Side-chain changes in a minibinder designed against a Sphingobacterium single-stranded DNA-binding protein

The target is a single-stranded DNA-binding protein from Sphingobacterium.

Target sequence: MQHLTARVTQDARVKTFENGRSVVNFKVVKNRYYKNKEGKRIEQAEFFQCSYWRTAKIAPYITKGQVVELLGEPSADCYIGIDGKPVPVMRLKVNEIIFHSAQKKAEEKSTDNTNKNTAESSDDLPF

Starting minibinder sequence: SEMEEMMEEEYERRWARFYFKLEQAAARRGQTDPFSSDGMSPEAQARYREFDREFDRFYLEMMRRFS

Structure prediction before any mutation:
């Protein structure tokens, strides 16, 4: 079971099967930081292909730019990209999704009324 | 159920592979989201419909045989 906080990179899509079940597909990115030997901050992005099977009712709330907290089962595959290089693809079967409380976007409404509710910290929330 | 979990896992694997291929094609056109524009190529649209149709048939067949 993996727990992570990440930013949604695109609006969720819903697939409804003939028997009435639905899956909500969306992709998220988690940025990580480390310092190189020169002391410079290096940013790395990890992408997760997420699937949520419990209900489609949450799909309209999973929109590009949202910061979400996810609890789910991770898996990894590797595909060959168009440049011939292997590309790891992380998947996450999401059990629970929670809007991150630090994003209190609904109650705060952004401090400066911009599209960016949290400055440089939205993808690197206090761990 | 065990069968439902296996079917979910197979869908997730197939969707991730399919989506990866669409992303690769979109990146060649300077796009990051193959679905966010109204301009998904006719080829990508056809591949999406084929993916969707193929998995629906597979899913129904498995549900009929094992549930």

All structures and effects on binding described here are computational predictions, and none has been measured.

The first candidate makes the changes Tyr11Phe+Tyr19Phe in the binder's first helix. Tyr11 lies against target Lys15, Phe17, Val23 and Trp53 and hydrogen-bonds to Asn25, while Tyr19 hydrogen-bonds to target Gln10. The candidate is a far poorer predicted binder, and the starting design remains the current lead. No reliable complex emerges. Each change removes only a hydroxyl, suggesting that at least one of those hydrogen bonds matters.

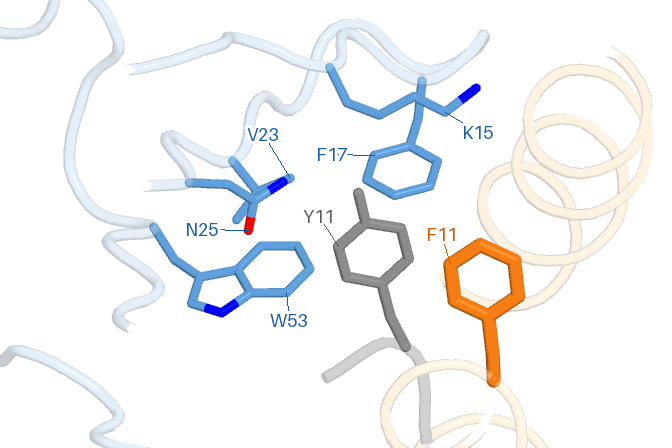
Tyr11Phe superimposed on the earlier pose near target Lys15, Phe17, Val23, Asn25 and Trp53, with the old side chain gray, the new one orange and target residues blue. These views use one predicted model apiece and draw its polar contacts as dashes; the text counts only contacts that most of the models share.

Glu8Met+Gln24Leu alters two other sites on that helix. Glu8 forms salt bridges with target Arg21 and Lys93 and touches Trp53; Gln24 hydrogen-bonds to the backbone of target Ile82. Predicted binding is essentially unchanged, and the pair is not kept. Met8 retains the Trp53 contact, and Leu24 rests against target Gly81 and Ile82. Binder Glu4 now pairs with Arg21, which may offset the lost salt bridges.

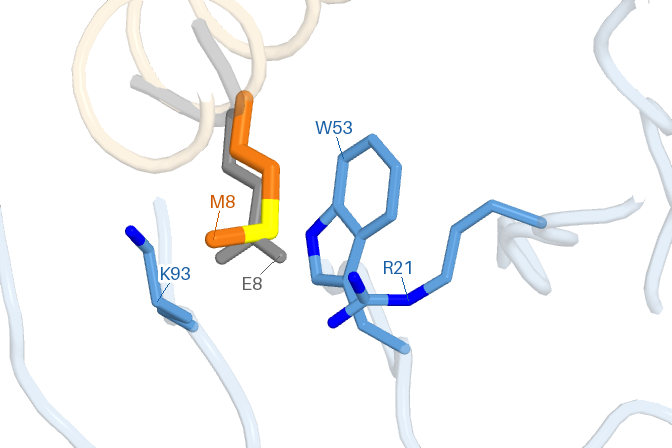
Glu8Met with target Arg21, Trp53 and Lys93.

Next comes Glu12Lys+Ala16Leu+Arg17Lys. Binder Glu12 pairs with target Arg91 and Lys93, hydrogen-bonds to Trp53 and touches Ser51. Ala16 sits against target Arg91, and Arg17 against target Tyr79. The combination is expected to hurt greatly and is discarded. Its placement on the target is uncertain. Putting a positive charge between two basic residues is the likeliest cause, although the bulkier Leu16 or the change at 17 could contribute.

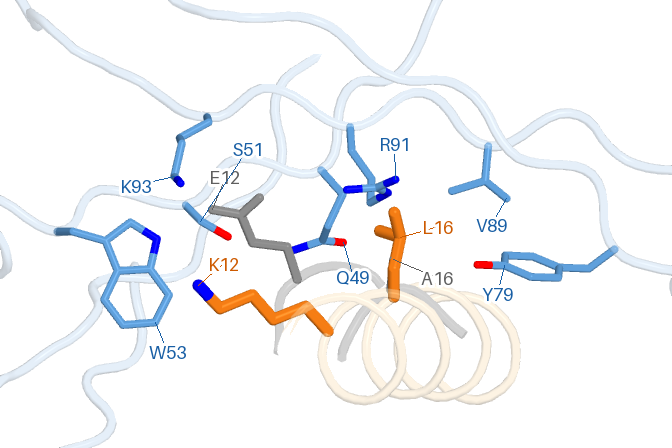
Glu12Lys+Ala16Leu superimposed on the earlier pose near target Ser51, Trp53, Tyr79, Arg91 and Lys93.

Arg28Lys+Tyr59Glu changes one residue in each helix. Arg28 touches target Ile82, and Tyr59, in the second helix, lies on target Phe17 and hydrogen-bonds to Asn19. The candidate is a comparable predicted binder, so the current lead stands. Lys28 still reaches Ile82, Glu59 makes no lasting contact, and binder Arg17 gains a backbone hydrogen bond with target Tyr79. The tyrosine's contacts appear dispensable in this setting.

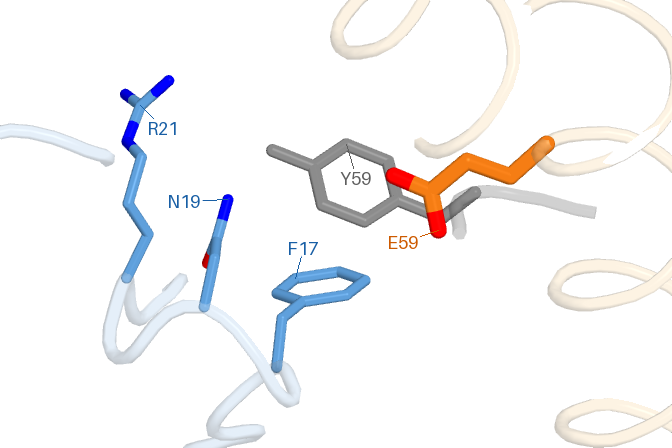
Tyr59Glu with target Phe17, Asn19 and Arg21.

In Asp52Val+Met63Tyr, both sites are on the second helix, where Asp52 forms a salt bridge with target Lys15 and Met63 grazes target Asn19. Little effect on binding is expected, and neither change is retained. Val52 still touches Lys15, while Tyr63 finds no steady partner. Binder Asp56 also pairs with Lys15, which may explain why one acid can be spared.

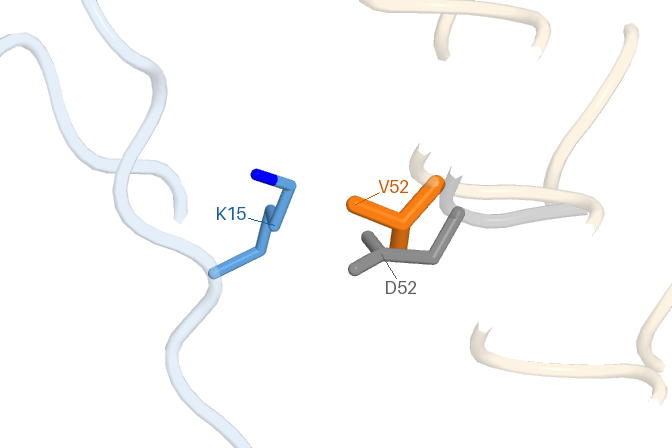
Asp52Val with target Lys15.

Glu12Lys+Arg13Leu+Arg17Asn replaces the binder's acid between target Arg91 and Lys93, an arginine close to the like charge of Arg91, and the arginine on target Tyr79. The result is a much poorer predicted binder and is dropped. No dependable pose is found. Any relief of repulsion at binder position 13 is apparently insufficient. Charge reversal at 12 is again the main suspect, though Arg17 is also replaced both times.

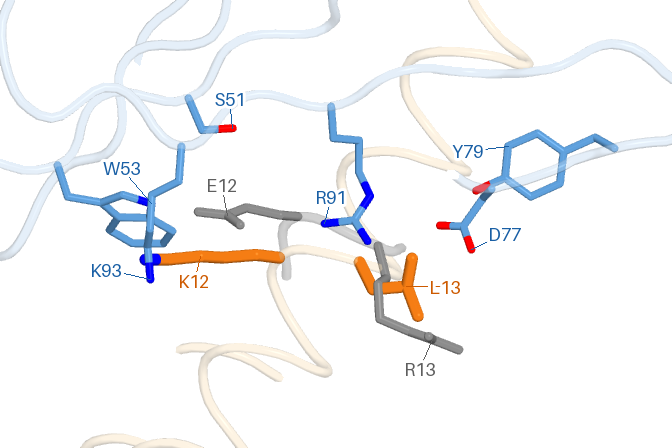
Glu12Lys+Arg13Leu superimposed on the earlier pose near target Trp53, Asp77, Tyr79, Arg91 and Lys93.

Glu8Val+Asp52Thr removes the binder acid paired with target Arg21 and Lys93 and one of those paired with target Lys15. This is expected to hurt severely, and the current lead is kept. The complex is not modelled with confidence. Each acid has been replaced before without penalty, so neither seems essential alone. Losing both may be too much, or the β-branched replacements may weaken the helices.

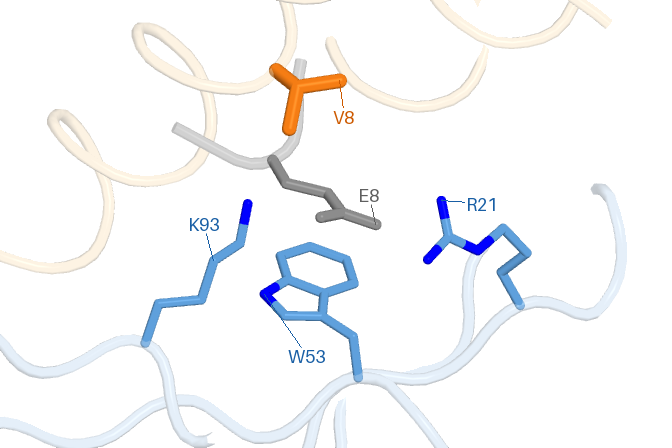
Glu8Val superimposed on the earlier pose near target Arg21, Trp53 and Lys93.

Ala25Leu+Phe55Met changes a first-helix alanine with no steady target contact and a second-helix phenylalanine that rests on target Phe17. The pair is expected to help, and the candidate becomes the current lead. Leu25 has no steady partner here either, Met55 only brushes target Lys15 and Phe17, and binder Glu8 loses some packing against target Lys93. These contacts do not explain the gain, and neither change can be credited alone.

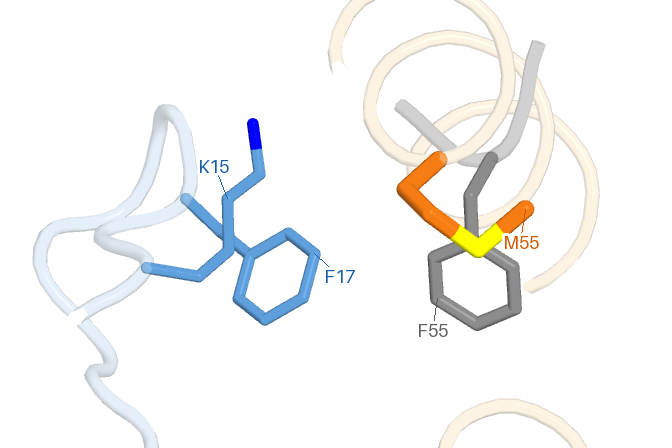
Phe55Met with target Lys15 and Phe17.

Tyr59Val+Met63His replaces the binder's ring on target Phe17, its hydrogen bond to target Asn19, and the methionine that skims Asn19. Predicted binding stays about level, and the changes are set aside. Val59 keeps contact with Phe17, while His63 hydrogen-bonds to Asn19. The two residues may simply share the role that the tyrosine filled.

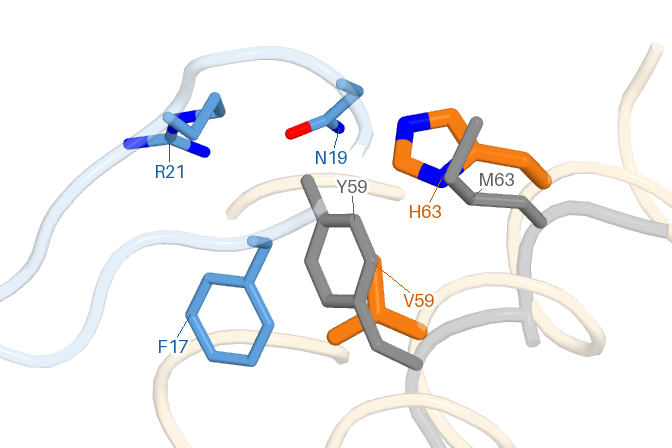
Tyr59Val+Met63His with target Phe17, Asn19 and Arg21.

Glu5Asp+Tyr19Met returns to the first helix. Glu5 is in marginal contact with target Lys93, and in the current lead Tyr19 hydrogen-bonds to target Gln10 and lies against Lys27 and Gln49. The changes are expected neither to help nor to hurt and are not adopted. Asp5 has no stable contact, and Met19 touches only Gln49. The bond to Gln10 thus seems expendable, which points to Tyr11 as the more sensitive site in the first candidate.

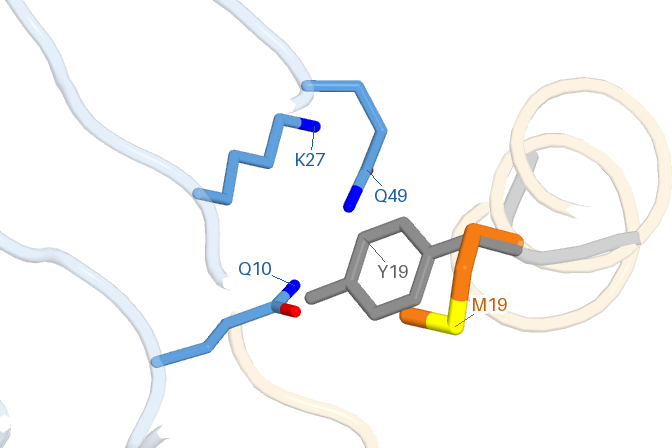
Tyr19Met with target Gln10, Lys27 and Gln49.

In Phe20Gln+Tyr48Ser, the first change replaces a binder ring that covers target Tyr79, Ile80, Gly81 and Val87. The second shortens a second-helix residue that just reaches target Arg13. A far poorer predicted binder results, and it is rejected. The binder has no well-defined position on the target. Polar glutamine probably suits this largely nonpolar patch badly, but losing Tyr48 could also disturb the binder's fold.

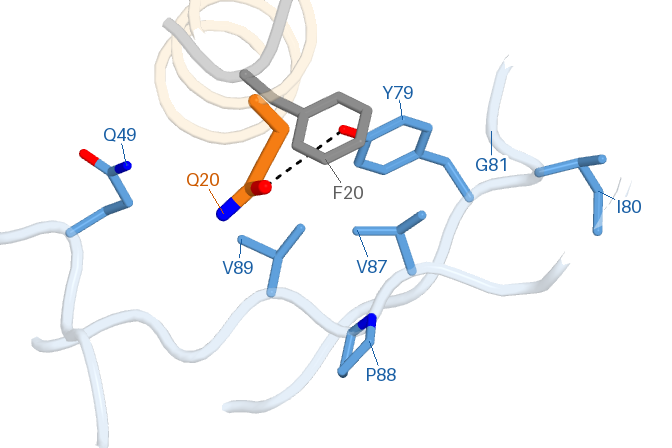
Phe20Gln with target Tyr79, Ile80, Gly81, Val87 and Val89.

Glu12Tyr+Arg17Ile substitutes the binder's partner for target Arg91 and Lys93, along with its arginine on target Tyr79. The changes are expected to hurt substantially and are not kept. Tyr12 spreads across target Gln49, Cys50, Ser51, Arg91, Leu92 and Lys93 and hydrogen-bonds to the backbone of Gln49 and Leu92, while Ile17 stays on Tyr79. However, the salt bridges from position 12 disappear, and binder Trp15 and Phe20 lose some packing. Broader contact apparently cannot replace charge pairing here, although the effect of Ile17 is not isolated.

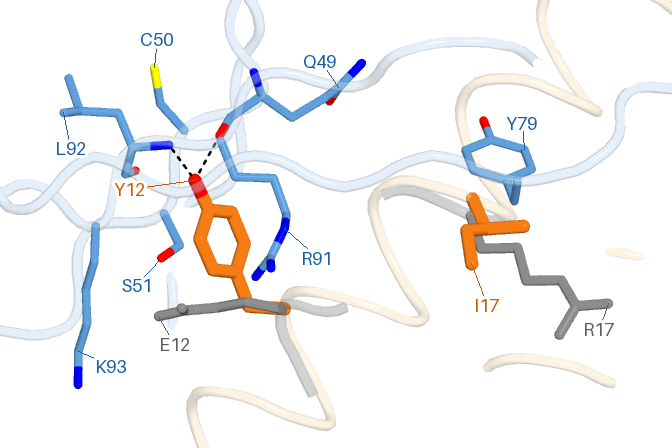
Glu12Tyr+Arg17Ile with target Gln49, Ser51, Tyr79, Arg91, Leu92 and Lys93.

Phe20Val+Tyr59Lys replaces two binder rings, one on the target patch around Tyr79 and Val87, the other on target Phe17 and Asn19. This candidate is a much poorer predicted binder, leaving the current lead in place. No trustworthy pose is available to show why. Lysine may be unwelcome near the basic residues around Phe17, or giving up both rings at once may cost too much.

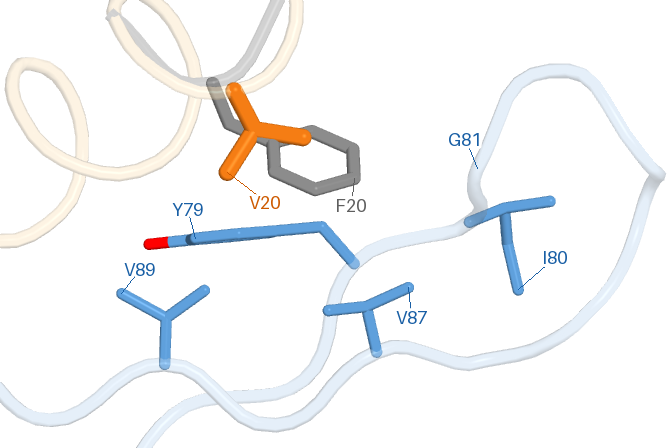
Phe20Val superimposed on the earlier pose near target Tyr79, Ile80, Gly81, Val87 and Val89.

Phe35Glu+Tyr59Arg alters a residue in the binder's connecting loop that leans on target Arg13, together with the tyrosine on target Phe17 and Asn19. No appreciable change in binding is predicted, and the pair is not carried forward. Glu35 forms a salt bridge with Arg13, and Arg59 lies on Phe17 while pairing with target Glu18. The loss of the bridge between binder Asp52 and target Lys15 may offset these gains. Positive charge at 59 can evidently be accommodated, so it is an incomplete explanation for the preceding result.

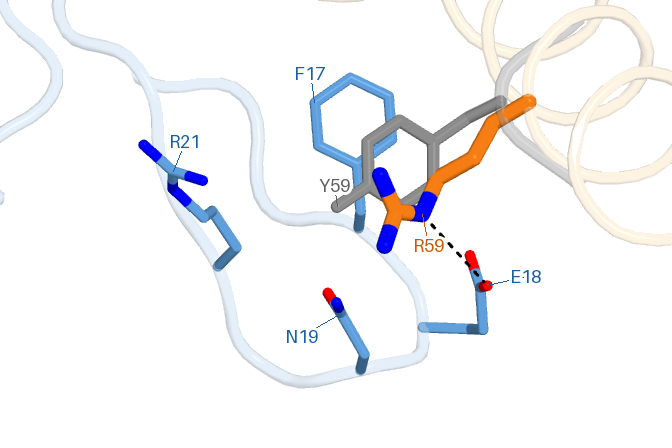
Tyr59Arg with target Phe17, Glu18, Asn19 and Arg21.

Glu9Ser+Phe35Leu removes a first-helix salt bridge to target Arg91 and exchanges the loop residue on target Arg13. The candidate is about as good a predicted binder as the current lead, which is retained. Ser9 only skims target Arg91 and Lys93. Leu35 keeps the contact with Arg13 and adds a backbone hydrogen bond, and binder Trp15 gains a hydrogen bond to target Gln49. Glu9 may be dispensable because binder Glu12 still pairs with Arg91.

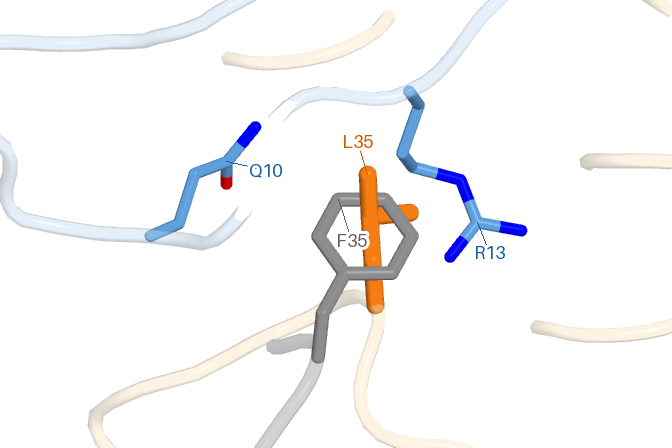
Phe35Leu with target Gln10 and Arg13.

Phe20Val+Ser37Pro combines a change to the binder's ring on target Tyr79, Ile80, Gly81 and Val87 with one at a loop site that has no steady target contact. It is a better predicted binder and takes over as the current lead. Val20 touches only Val87, and Pro37 makes no lasting contact. Binder Glu8, Lys21 and Glu23 gain packing against target Lys93, Ile82 and Lys27, respectively, while binder Tyr19 loses its packing. The smaller side chain may let the helix settle differently, and proline may stiffen the loop. Valine at 20 is clearly tolerable, so the outcome of Phe20Val+Tyr59Lys probably depends on Lys59, the combination, or the absence of Pro37.

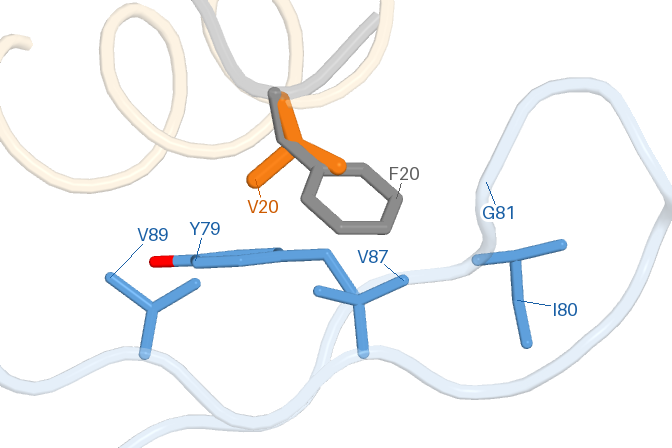
Phe20Val with target Tyr79, Ile80, Gly81, Val87 and Val89.

In Phe18Leu+Tyr19Arg+Tyr59Phe, binder Phe18 starts with no steady target contact, Tyr19 with a hydrogen bond to target Gln10, and Tyr59 with its contacts to target Phe17 and Asn19. Together the changes are expected to help, and all three enter the current lead. Leu18 still has no steady partner. Arg19 keeps the bond to Gln10 and lies along target Lys27 and Gln49, despite sharing the lysine's charge. Phe59 gives up Asn19 and touches both Phe17 and target Trp53, while binder Tyr48 gains a hydrogen bond to target Arg13. Better aromatic packing is one plausible reason, but no single change is isolated.

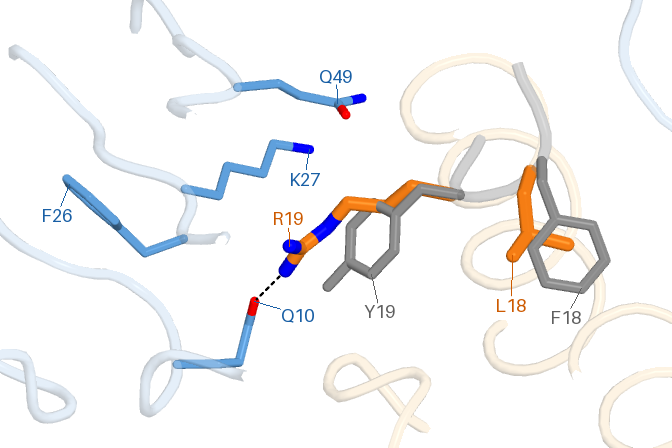
Phe18Leu+Tyr19Arg with target Gln10, Phe26, Lys27 and Gln49.

Arg28Thr+Phe59Leu shortens the binder residue on target Ile82 and replaces the ring against target Phe17 and Trp53. The pair is expected to hurt and is not adopted. Thr28 makes no stable contact, and Leu59 keeps Phe17 but loses Trp53. Either loss could be responsible; since position 59 has accepted nonaromatic residues before, the change at 28 may well contribute.

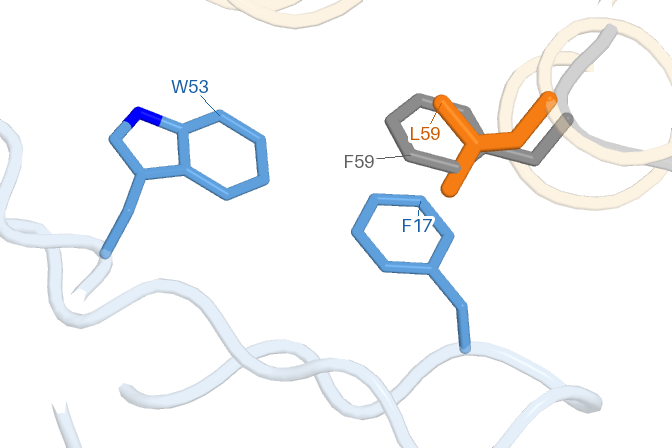
Phe59Leu with target Phe17 and Trp53.

The best design overall carries Phe18Leu+Tyr19Arg+Phe20Val+Ala25Leu+Ser37Pro+Phe55Met+Tyr59Phe. It is a far better predicted binder than the starting design, and its interface is modelled with confidence. In this complex, binder Val20 touches target Tyr79 as well as Val87, and Leu25 reaches target Ile82.

Final minibinder sequence: SEMEEMMEEEYERRWARLRVKLEQLAARRGQTDPFSPDGMSPEAQARYREFDREMDRFFLEMMRRFS

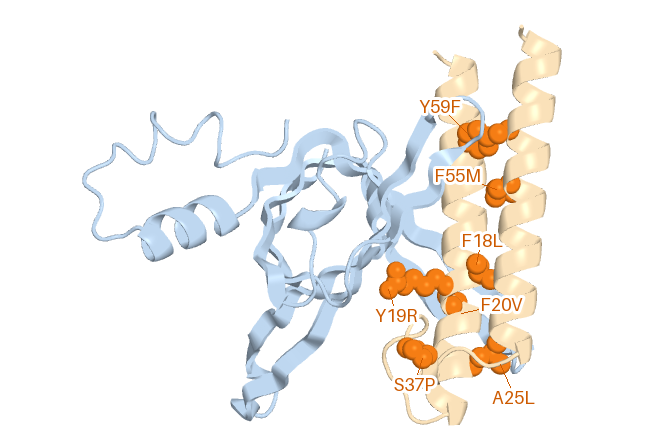
The whole final complex, with the target pale blue, the binder pale orange and side chains that differ from the start shown as orange spheres.

The predictions favor a binder that meets the basic residues on this target's strands with acids. Binder Glu12, between target Arg91 and Lys93, appears central, although it is only ever changed alongside Arg17, which lies on target Tyr79; both are best kept. Binder Glu4, Glu8 and Glu9 support the pairing with target Arg21, Lys93 and Arg91, while binder Asp52 and Asp56 meet target Lys15, and binder Glu23 meets target Lys27.

Around target Phe17 and Trp53, the predictions favor tyrosine at binder position 11, with its hydroxyl bonded to target Asn25, and phenylalanine at 59, though that site tolerates variety. Binder position 20 suits a nonpolar side chain, which can be as small as valine, against target Tyr79 and Val87. Long side chains at binder positions 21, 24, 25 and 28 cover target Ile82, and arginine at 19 can reach target Gln10. Binder Leu18, Pro37 and Met55 belong to favored combinations despite having little or no target contact.

The predictions argue against lysine or tyrosine at binder position 12, removing the hydroxyls at 11 and 19 together, replacing the acids at 8 and 52 with β-branched residues, and shortening 28 while removing the ring at 59. They also disfavor glutamine at 20 with serine at 48, and valine at 20 with lysine at 59. Because every candidate combines changes, these preferences are firmer for the combinations than for any single residue.